# A minibinder against a DUF6508 domain-containing protein

The target was a DUF6508 domain-containing protein from Bacillota.

Target sequence: MNYSETVQRFIKNVYTFAEQHQELELTRYREILKENGIEGELNDIENLDISNLNVQCVLALIMGVVRAERFCEGAILGSFKSGAILKWLERLKNLDV

Starting binder: MTEKEKEEKIKELKEKAKELLSDFGGDDPEEAEEILKNSSSSPAEPKSVIIAVFLYDLLKLLQ

Here is the predicted structure of the unmutated complex.
Amino acid sequence: MNYSETVQRFIKNVYTFAEQHQELELTRYREILKENGIEGELNDIENLDISNLNVQCVLALIMGVVRAERFCEGAILGSFKSGAILKWLERLKNLDV
Amino acid sequence: MTEKEKEEKIKELKEKAKELLSDFGGDDPEEAEEILKNSSSSPAEPKSVIIAVFLYDLLKLLQ
């Protein structure tokens, strides 16, 4: 499976989750992020303090990276390679339990 | 950062991602995706399923 197909699969899975959980209102991810003090471009995100963010906001960060891929090829991979996405998924795990 | 240092960082990220994925018991991405598509029936399970699906997809990006 090549890079483009793998990226599209990740994007599809994020949108599938957002559709199945419309109560989280993830189409409003920019507003969710802004309400939590996260504005502008998602740069330097690996240093973002997520210790006080709820499930909705952490998923909004993931949605933001997915949306950035349309304008900046490699945004998803770069966010994973930096460790940011893994840190966000760890936060989700800790919140769920 | 040298190419060797970049490779070691990526290896560490892969290992951390695999460790986190093992907590969800899944190494079958097709099963995880089917659970995701049908997850509207259980609010307690959807977060665990999406974490596993995301981790599997992300690990494939680093192959």
């Amino acid at each position: 499976m090549n890079y483009s197909e793998t990226v599209q699969r990740f994007i599809k899975n994020v949108y599938t989750f957002a559709e199945q959980h419309q109560e989280l209102e993830l189409t409003r991810y920019r507003e969710i992020l802004k309400e939590n003090g996260i504005e502008g471009e998602l740069n330097d995100i690996e240093n973002l303090d997520i210790s006080n963010l709820n499930v909705q906001c952490v998923l909004a960060l993931i949605m933001g990276v997915v949306r950035a891929e349309r304008f900046c090829e490699g945004a998803i991979l770069g966010s994973f390679k930096s460790g940011a996405i893994l840190k966000w998924l760890e936060r989700l795990k800790n919140l769920d339990v | 950062m040298t190419e060797k240092e970049k490779e070691e960082k990526i290896k560490e990220l892969k290992e951390k991602a695999k460790e986190l994925l093992s907590d969800f018991g899944g190494d079958d991405p097709e099963e995880a995706e089917e659970i995701l598509k049908n997850s509207s029936s259980s609010p307690a399970e959807p977060k665990s399923v999406i974490i596993a699906v995301f981790l599997y997809d992300l690990l494939k990006l680093l192959q």

All structures and binding changes here were computed predictions, not experimental observations.

## The start of helix 3 and the Lys93 contact

We began with binder proline 46 to alanine, where the proline lay against the target's His21. Incorporating it was predicted to boost affinity, and this mutant became the current lead. Alanine still touched His21, while binder Lys47 gained a hydrogen bond to the target's Leu92 backbone and binder Ser40 lost one to Gln20. Removing the rigid ring may have let helix 3 settle.

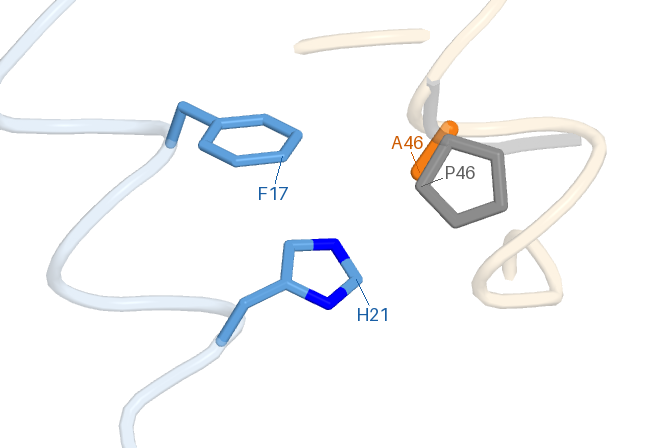
Proline 46 to alanine near target Phe17 and His21, with the old side chain gray, the new one orange and target residues blue. Throughout, dashed lines are the polar contacts of just the one model drawn; only those that persist from model to model count as bonds in the text.

Next came aspartate 23 to glutamate. The aspartate packed against the target's Lys93 and formed a salt bridge with it. The computed consequence for binding was negligible, so the current lead stayed. Glutamate kept the bridge without the packing, suggesting that either acid could serve.

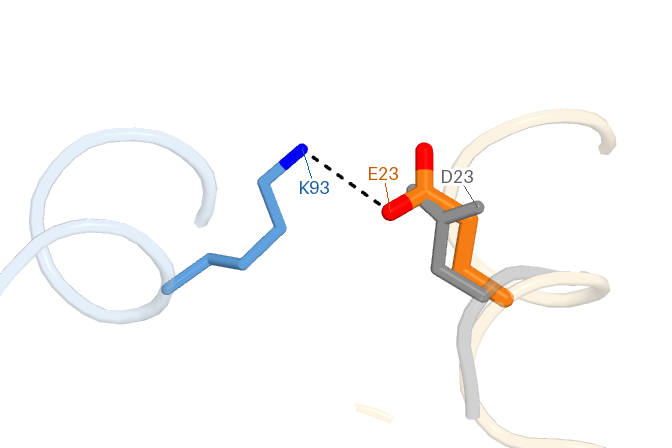
Aspartate 23 to glutamate beside target Lys93.

Proline 43 to isoleucine altered a residue with no steady target contact. This mutant was expected to bind more avidly than the current lead, and took its place. Isoleucine reached the target's Glu23, Leu24 and Val97, probably burying nonpolar surface that proline had left unused.

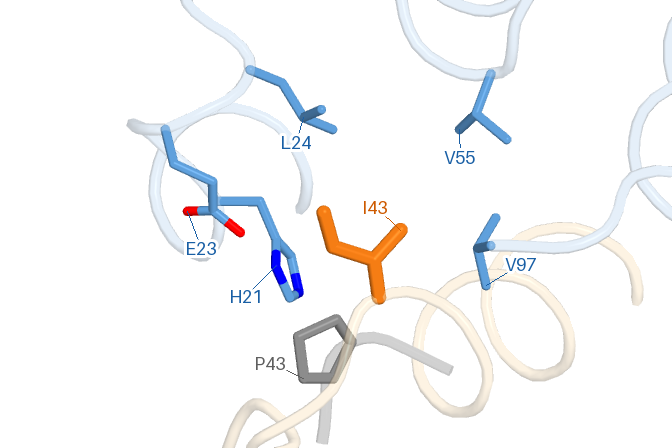
Proline 43 to isoleucine among target His21, Glu23, Leu24, Val55 and Val97.

We then tried alanine 44 to glutamate, where the alanine grazed the target's Val97. The modelled interface was about as stable as before, and the replacement was dropped. Glutamate leaned on Val97, but binder Ala17 lost the target's Phe80, perhaps an even exchange.

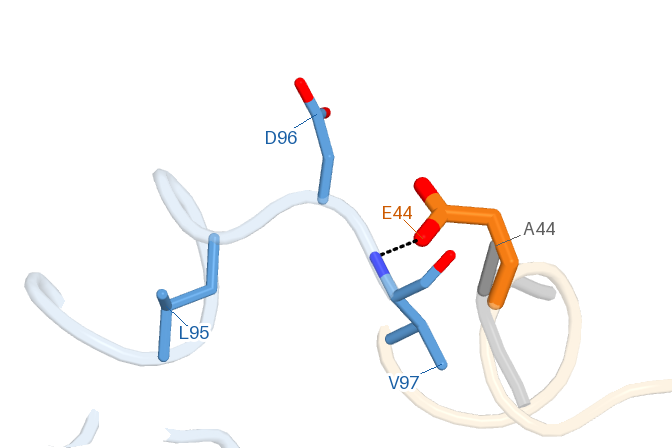
Alanine 44 to glutamate near target Leu95, Asp96 and Val97.

## Helix 1 and the body of helix 3

One mutant combined leucine 13 to isoleucine, aspartate 23 to glutamate and lysine 60 to glutamine. The old residues touched the target's Lys81, Lys93 and Thr6, respectively. Our model estimated that the combination boosted binding, and it became the current lead. Ile13 nestled against the target's Phe80, Gly83 and Leu86, Glu23 kept the salt bridge, and Gln60 brushed Thr6 and Arg9. Better packing or less positive charge near Arg9 could have helped, though neither was tested separately.

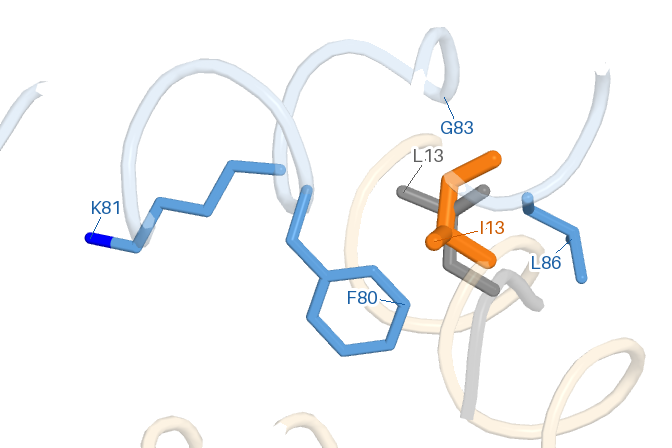
Leucine 13 to isoleucine with target Phe80, Lys81, Gly83 and Leu86.

Leucine 55 to tyrosine was paired with tyrosine 56 to tryptophan. The leucine rested on the target's Leu89, and the original tyrosine skimmed Arg9. Incorporating both was predicted to reduce affinity sharply, so neither was kept. Tyr55 touched the target's Leu86 and Leu89 and hydrogen-bonded to Glu90, while Trp56 found no steady partner. Binder Lys9 and Ile10 lost the target's Ser82 and Lys81, so the added bulk may have displaced helix 1.

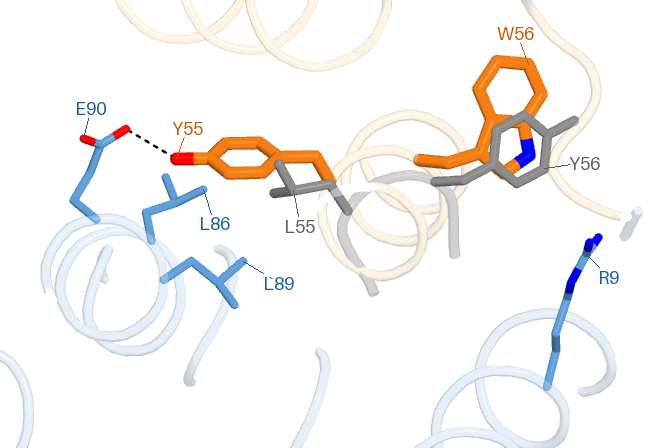
Leucine 55 to tyrosine and tyrosine 56 to tryptophan with target Arg9, Leu86, Leu89 and Glu90.

Aspartate 57 to isoleucine changed a residue that packed against the target's Arg9 and Phe10, salt-bridged Arg9 and hydrogen-bonded to Asn13. The computed consequence was a large loss of binding, and the current lead stood. The binder adopted a different pose, with Ile57 making no steady contact. The polar links may have helped position this particular design.

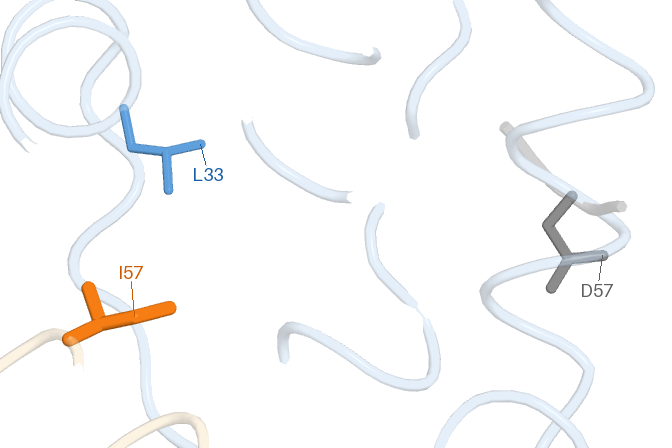
Aspartate 57 to isoleucine, with the earlier binder laid onto the new pose and target Leu33 drawn.

Aspartate 57 to isoleucine was then joined by glutamate 19 to lysine and alanine 52 to lysine, at two positions lacking steady target contacts. This mutant was expected to bind more avidly than the current lead, and all three replacements were carried forward. Ile57 now packed against the target's Arg9 and Phe10, while neither lysine engaged the target. The aspartate was evidently dispensable in this setting, but the contacts did not explain why the lysines mattered.

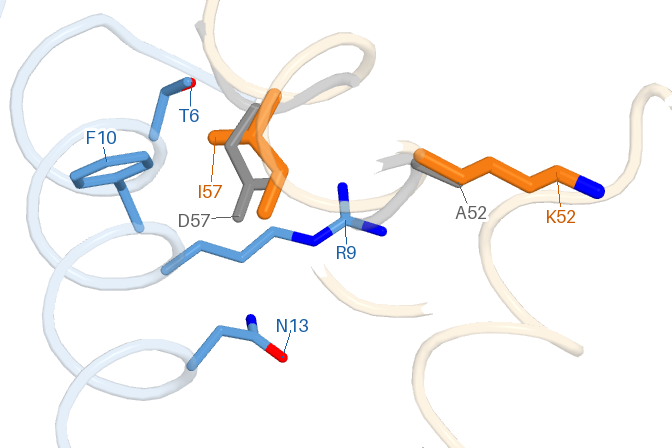
Aspartate 57 to isoleucine and alanine 52 to lysine with target Thr6, Arg9, Phe10 and Asn13.

## The hydrophobic center and its neighbors

We next combined leucine 20 to lysine, phenylalanine 54 to tyrosine and leucine 58 to valine. Leu20 touched the target's Leu89, Glu90 and Lys93; Phe54 sat among Phe10, Asn13, Val14, Ile62 and Leu89; and Leu58 met Phe10, Phe80 and Ile85. The modelled interface was far less stable, and the mutant was discarded. No reliable pose emerged. An added charge, a buried hydroxyl or a shortened side chain could each have disturbed this greasy surface.

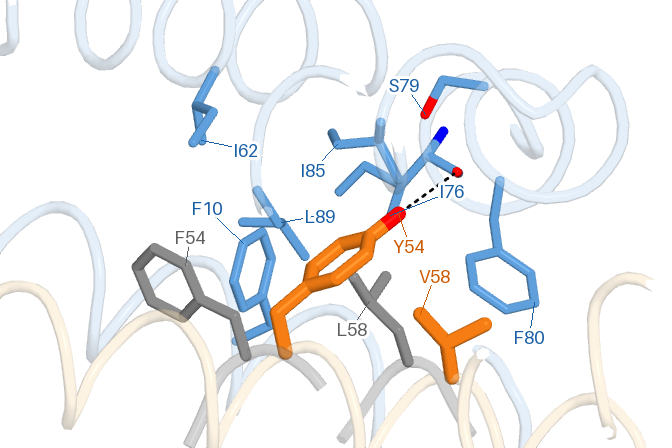
Phenylalanine 54 to tyrosine and leucine 58 to valine with target Phe10, Ile62, Ile76, Ser79, Phe80, Ile85 and Leu89.

Leucine 59 to isoleucine reshaped a side chain resting on the target's Phe80. Our model estimated essentially no change in binding, and leucine stayed. Isoleucine only grazed Phe80, and binder Leu20 lost the target's Leu89, so slightly looser packing seemed tolerable.

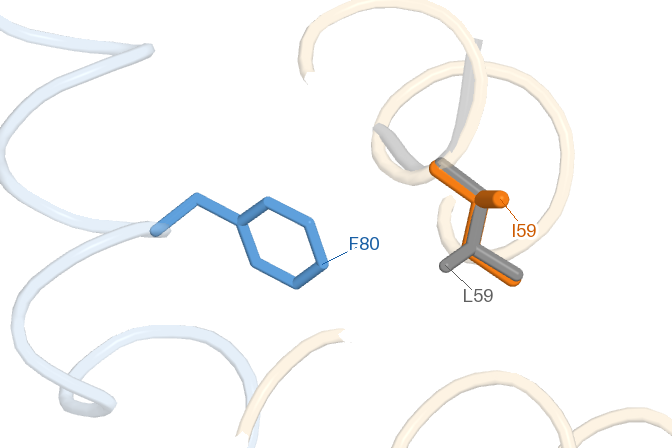
Leucine 59 to isoleucine beside target Phe80.

Isoleucine 51 to phenylalanine enlarged a residue lying against the target's Leu89, Leu92 and Lys93. Incorporating it was predicted to reduce affinity greatly, and it was set aside. The ring missed Leu92, and binder Leu20 lost the target's Leu89 and Lys93. It was probably too bulky for the site.

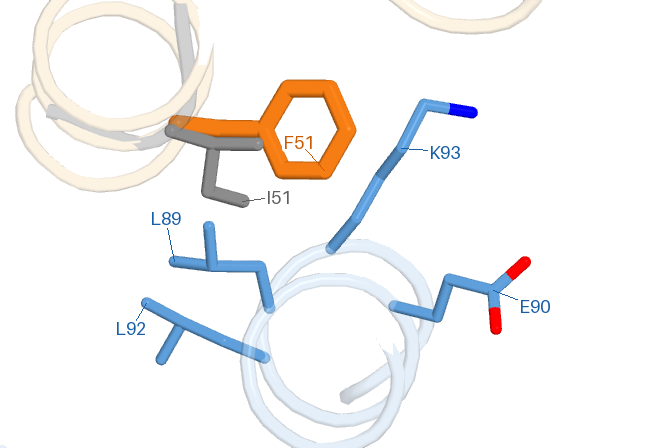
Isoleucine 51 to phenylalanine with target Leu89, Glu90, Leu92 and Lys93.

Isoleucine 13 to leucine came with lysine 47 to asparagine and leucine 59 to alanine. Ile13 touched the target's Phe80, Ser82 and Gly83, Lys47 hydrogen-bonded to the backbone of Leu92, Lys93 and Leu95, and Leu59 touched Phe80. The computed consequence was a severe loss of binding, leaving the current lead unchanged. The model could not place this binder with confidence. Earlier designs had tolerated Leu13, so suspicion fell on the shorter side chains at 47 and 59.

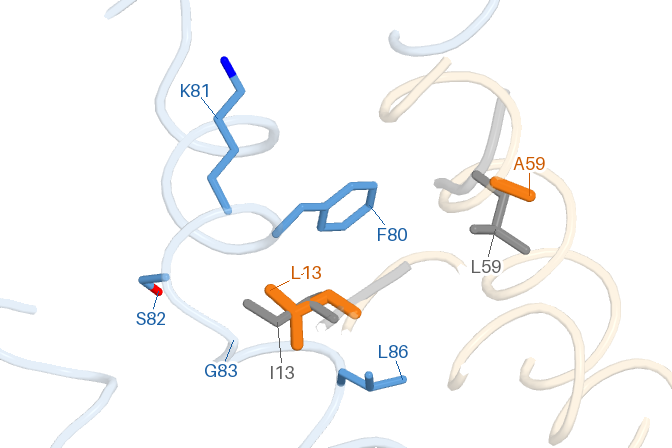
Isoleucine 13 to leucine and leucine 59 to alanine with target Phe80, Lys81, Ser82, Gly83 and Leu86.

## The flanks, helix 2 and the adjoining face of helix 3

Phenylalanine 24 to leucine was paired with serine 41 to glycine. The phenylalanine lay on the target's Lys93, and the serine brushed His21. The mutant was expected to bind more avidly, and became the current lead. Both contacts persisted, and binder Glu23 stopped packing on Lys93, which left the gain unexplained. Glycine may have eased the loop into helix 3.

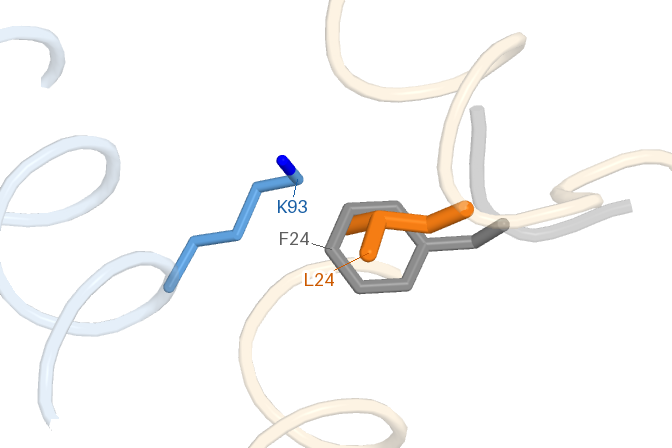
Phenylalanine 24 to leucine beside target Lys93.

Then came glutamate 30 to tyrosine, glutamate 33 to arginine and leucine 62 to phenylalanine. Glu30 had no steady partner, Glu33 salt-bridged the target's Arg9 and hydrogen-bonded to Asn13, and Leu62 touched Leu77, Phe80 and Lys81. The modelled interface was much less stable, and we kept the current lead. Tyr30 made no steady contact, Phe62 lost the target's Leu77, and Arg33 sat close to Arg9. Turning attraction into repulsion was a likely contributor.

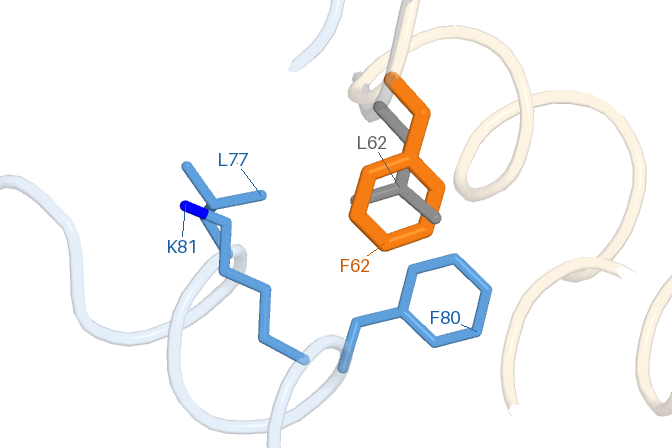
Leucine 62 to phenylalanine with target Leu77, Phe80 and Lys81.

Another mutant carried glutamate 33 to glutamine, isoleucine 50 to lysine and valine 53 to threonine. Glu33 held the target's Arg9 and Asn13, Ile50 covered Phe17, and Val53 touched Asn13. Our model estimated greatly diminished binding, so none was retained. There was no dependable pose, perhaps because the salt bridge was removed just as nonpolar contacts turned polar.

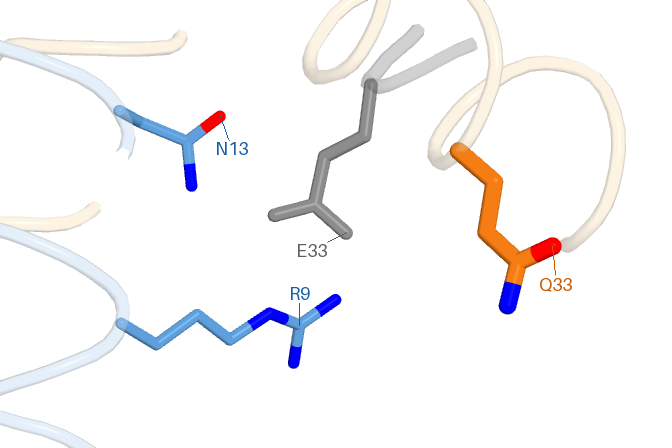
Glutamate 33 to glutamine near target Arg9 and Asn13, with the mutant laid onto the earlier design's pose.

We also combined alanine 44 to serine, isoleucine 51 to alanine and leucine 58 to phenylalanine. Ala44 skimmed the target's Val97, Ile51 met Leu89, Leu92 and Lys93, and Leu58 met Phe10, Phe80 and Ile85. Incorporating them was predicted to reduce affinity steeply, and the mutant was dropped. Ser44 still skimmed Val97, but Ala51 scarcely reached Leu89, and Phe58 kept only Phe80. A gap at 51 and an ill-fitting ring at 58 were plausible causes.

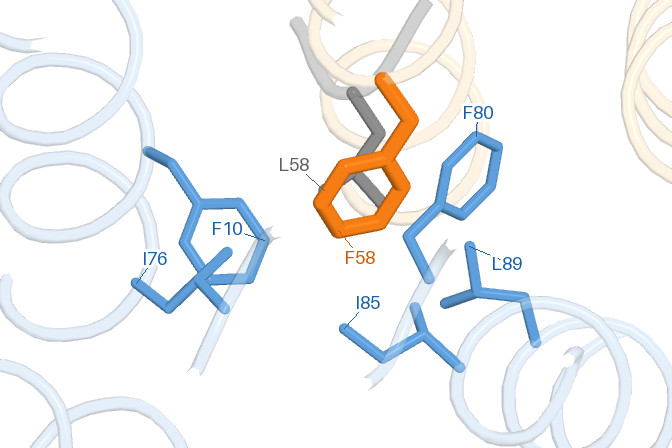
Leucine 58 to phenylalanine with target Phe10, Ile76, Phe80, Ile85 and Leu89.

Lysine 37 to proline changed a residue whose backbone hydrogen-bonded to the target's Gln20. The computed effect on binding was negligible, and lysine remained. Proline preserved that bond, which needed no lysine side chain, and touched the target's Thr16. Binder Leu36 lost the target's Phe17 and Gln20 but gained Thr16, possibly balancing out.

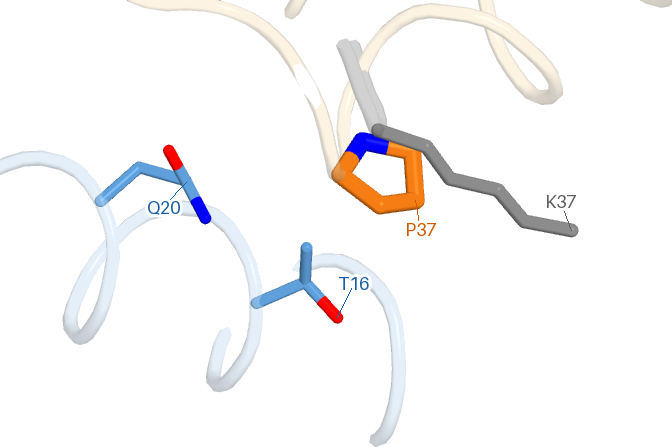
Lysine 37 to proline with target Thr16 and Gln20.

Leucine 36 to alanine accompanied isoleucine 50 to arginine. Both old residues packed against the target's Phe17, and Leu36 also touched Asn13 and bonded to Gln20 through its backbone. This mutant was expected to bind far less avidly than the current lead, and was not kept. It had no trustworthy pose, probably because Phe17 lost its nonpolar cover.

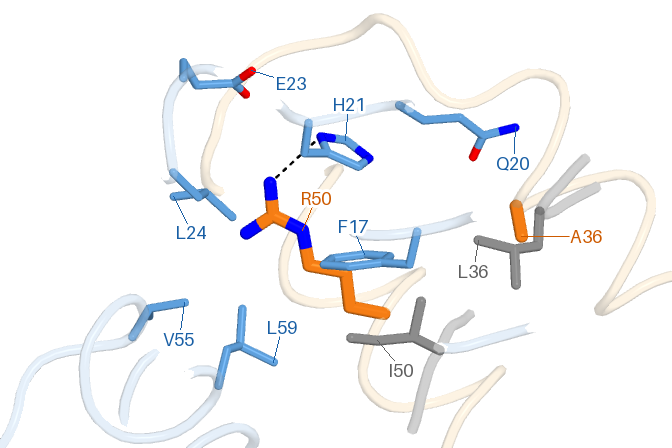
Isoleucine 50 to arginine and leucine 36 to alanine with target Phe17, Gln20, His21, Glu23, Leu24, Val55 and Leu59.

## What this target wanted

The best design was the lead that had acquired phenylalanine 24 to leucine and serine 41 to glycine. It had a confidently modelled interface and was predicted to bind far better than the starting binder.

Final binder: MTEKEKEEKIKEIKEKAKKLLSELGGDDPEEAEEILKNSSGSIAEAKSVIIKVFLYILLQLLQ

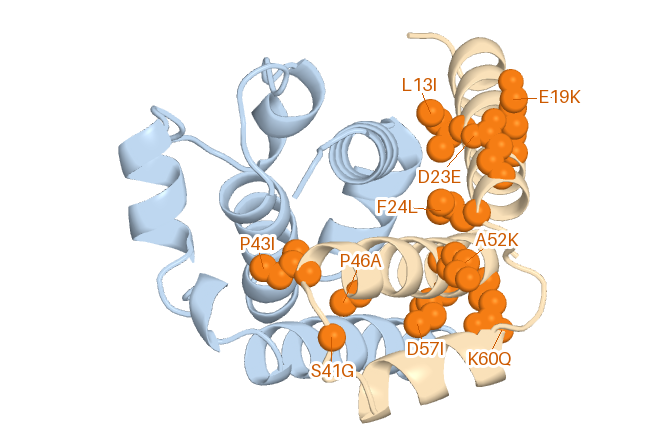
The final complex, with the target pale blue, the binder pale orange and side chains that differ from the start as orange spheres.

The predictions favored a closely fitted nonpolar face on helix 3: binder Phe54 and Leu58 over the target's Phe10, and Ile51 and Leu55 against Leu89. Around it, they favored binder Leu36 and Ile50 covering the target's Phe17, Ile13 beside Phe80, Leu20 along Leu89 and Lys93, Ile43 reaching Leu24, and a small alanine at 46.

The favored designs also kept polar anchors: binder Glu33 facing the target's Arg9 and Asn13, and the long Lys47 reaching the backbone around Leu92. Isoleucine at 57 was favored only alongside the lysines at 19 and 52.

The predictions argued against an aromatic ring at binder position 51. From combined replacements, they also cautioned against larger rings at 55 and 58, shrinking the core side chains, placing charged residues over the target's Phe17, and pointing a positive charge at its Arg9.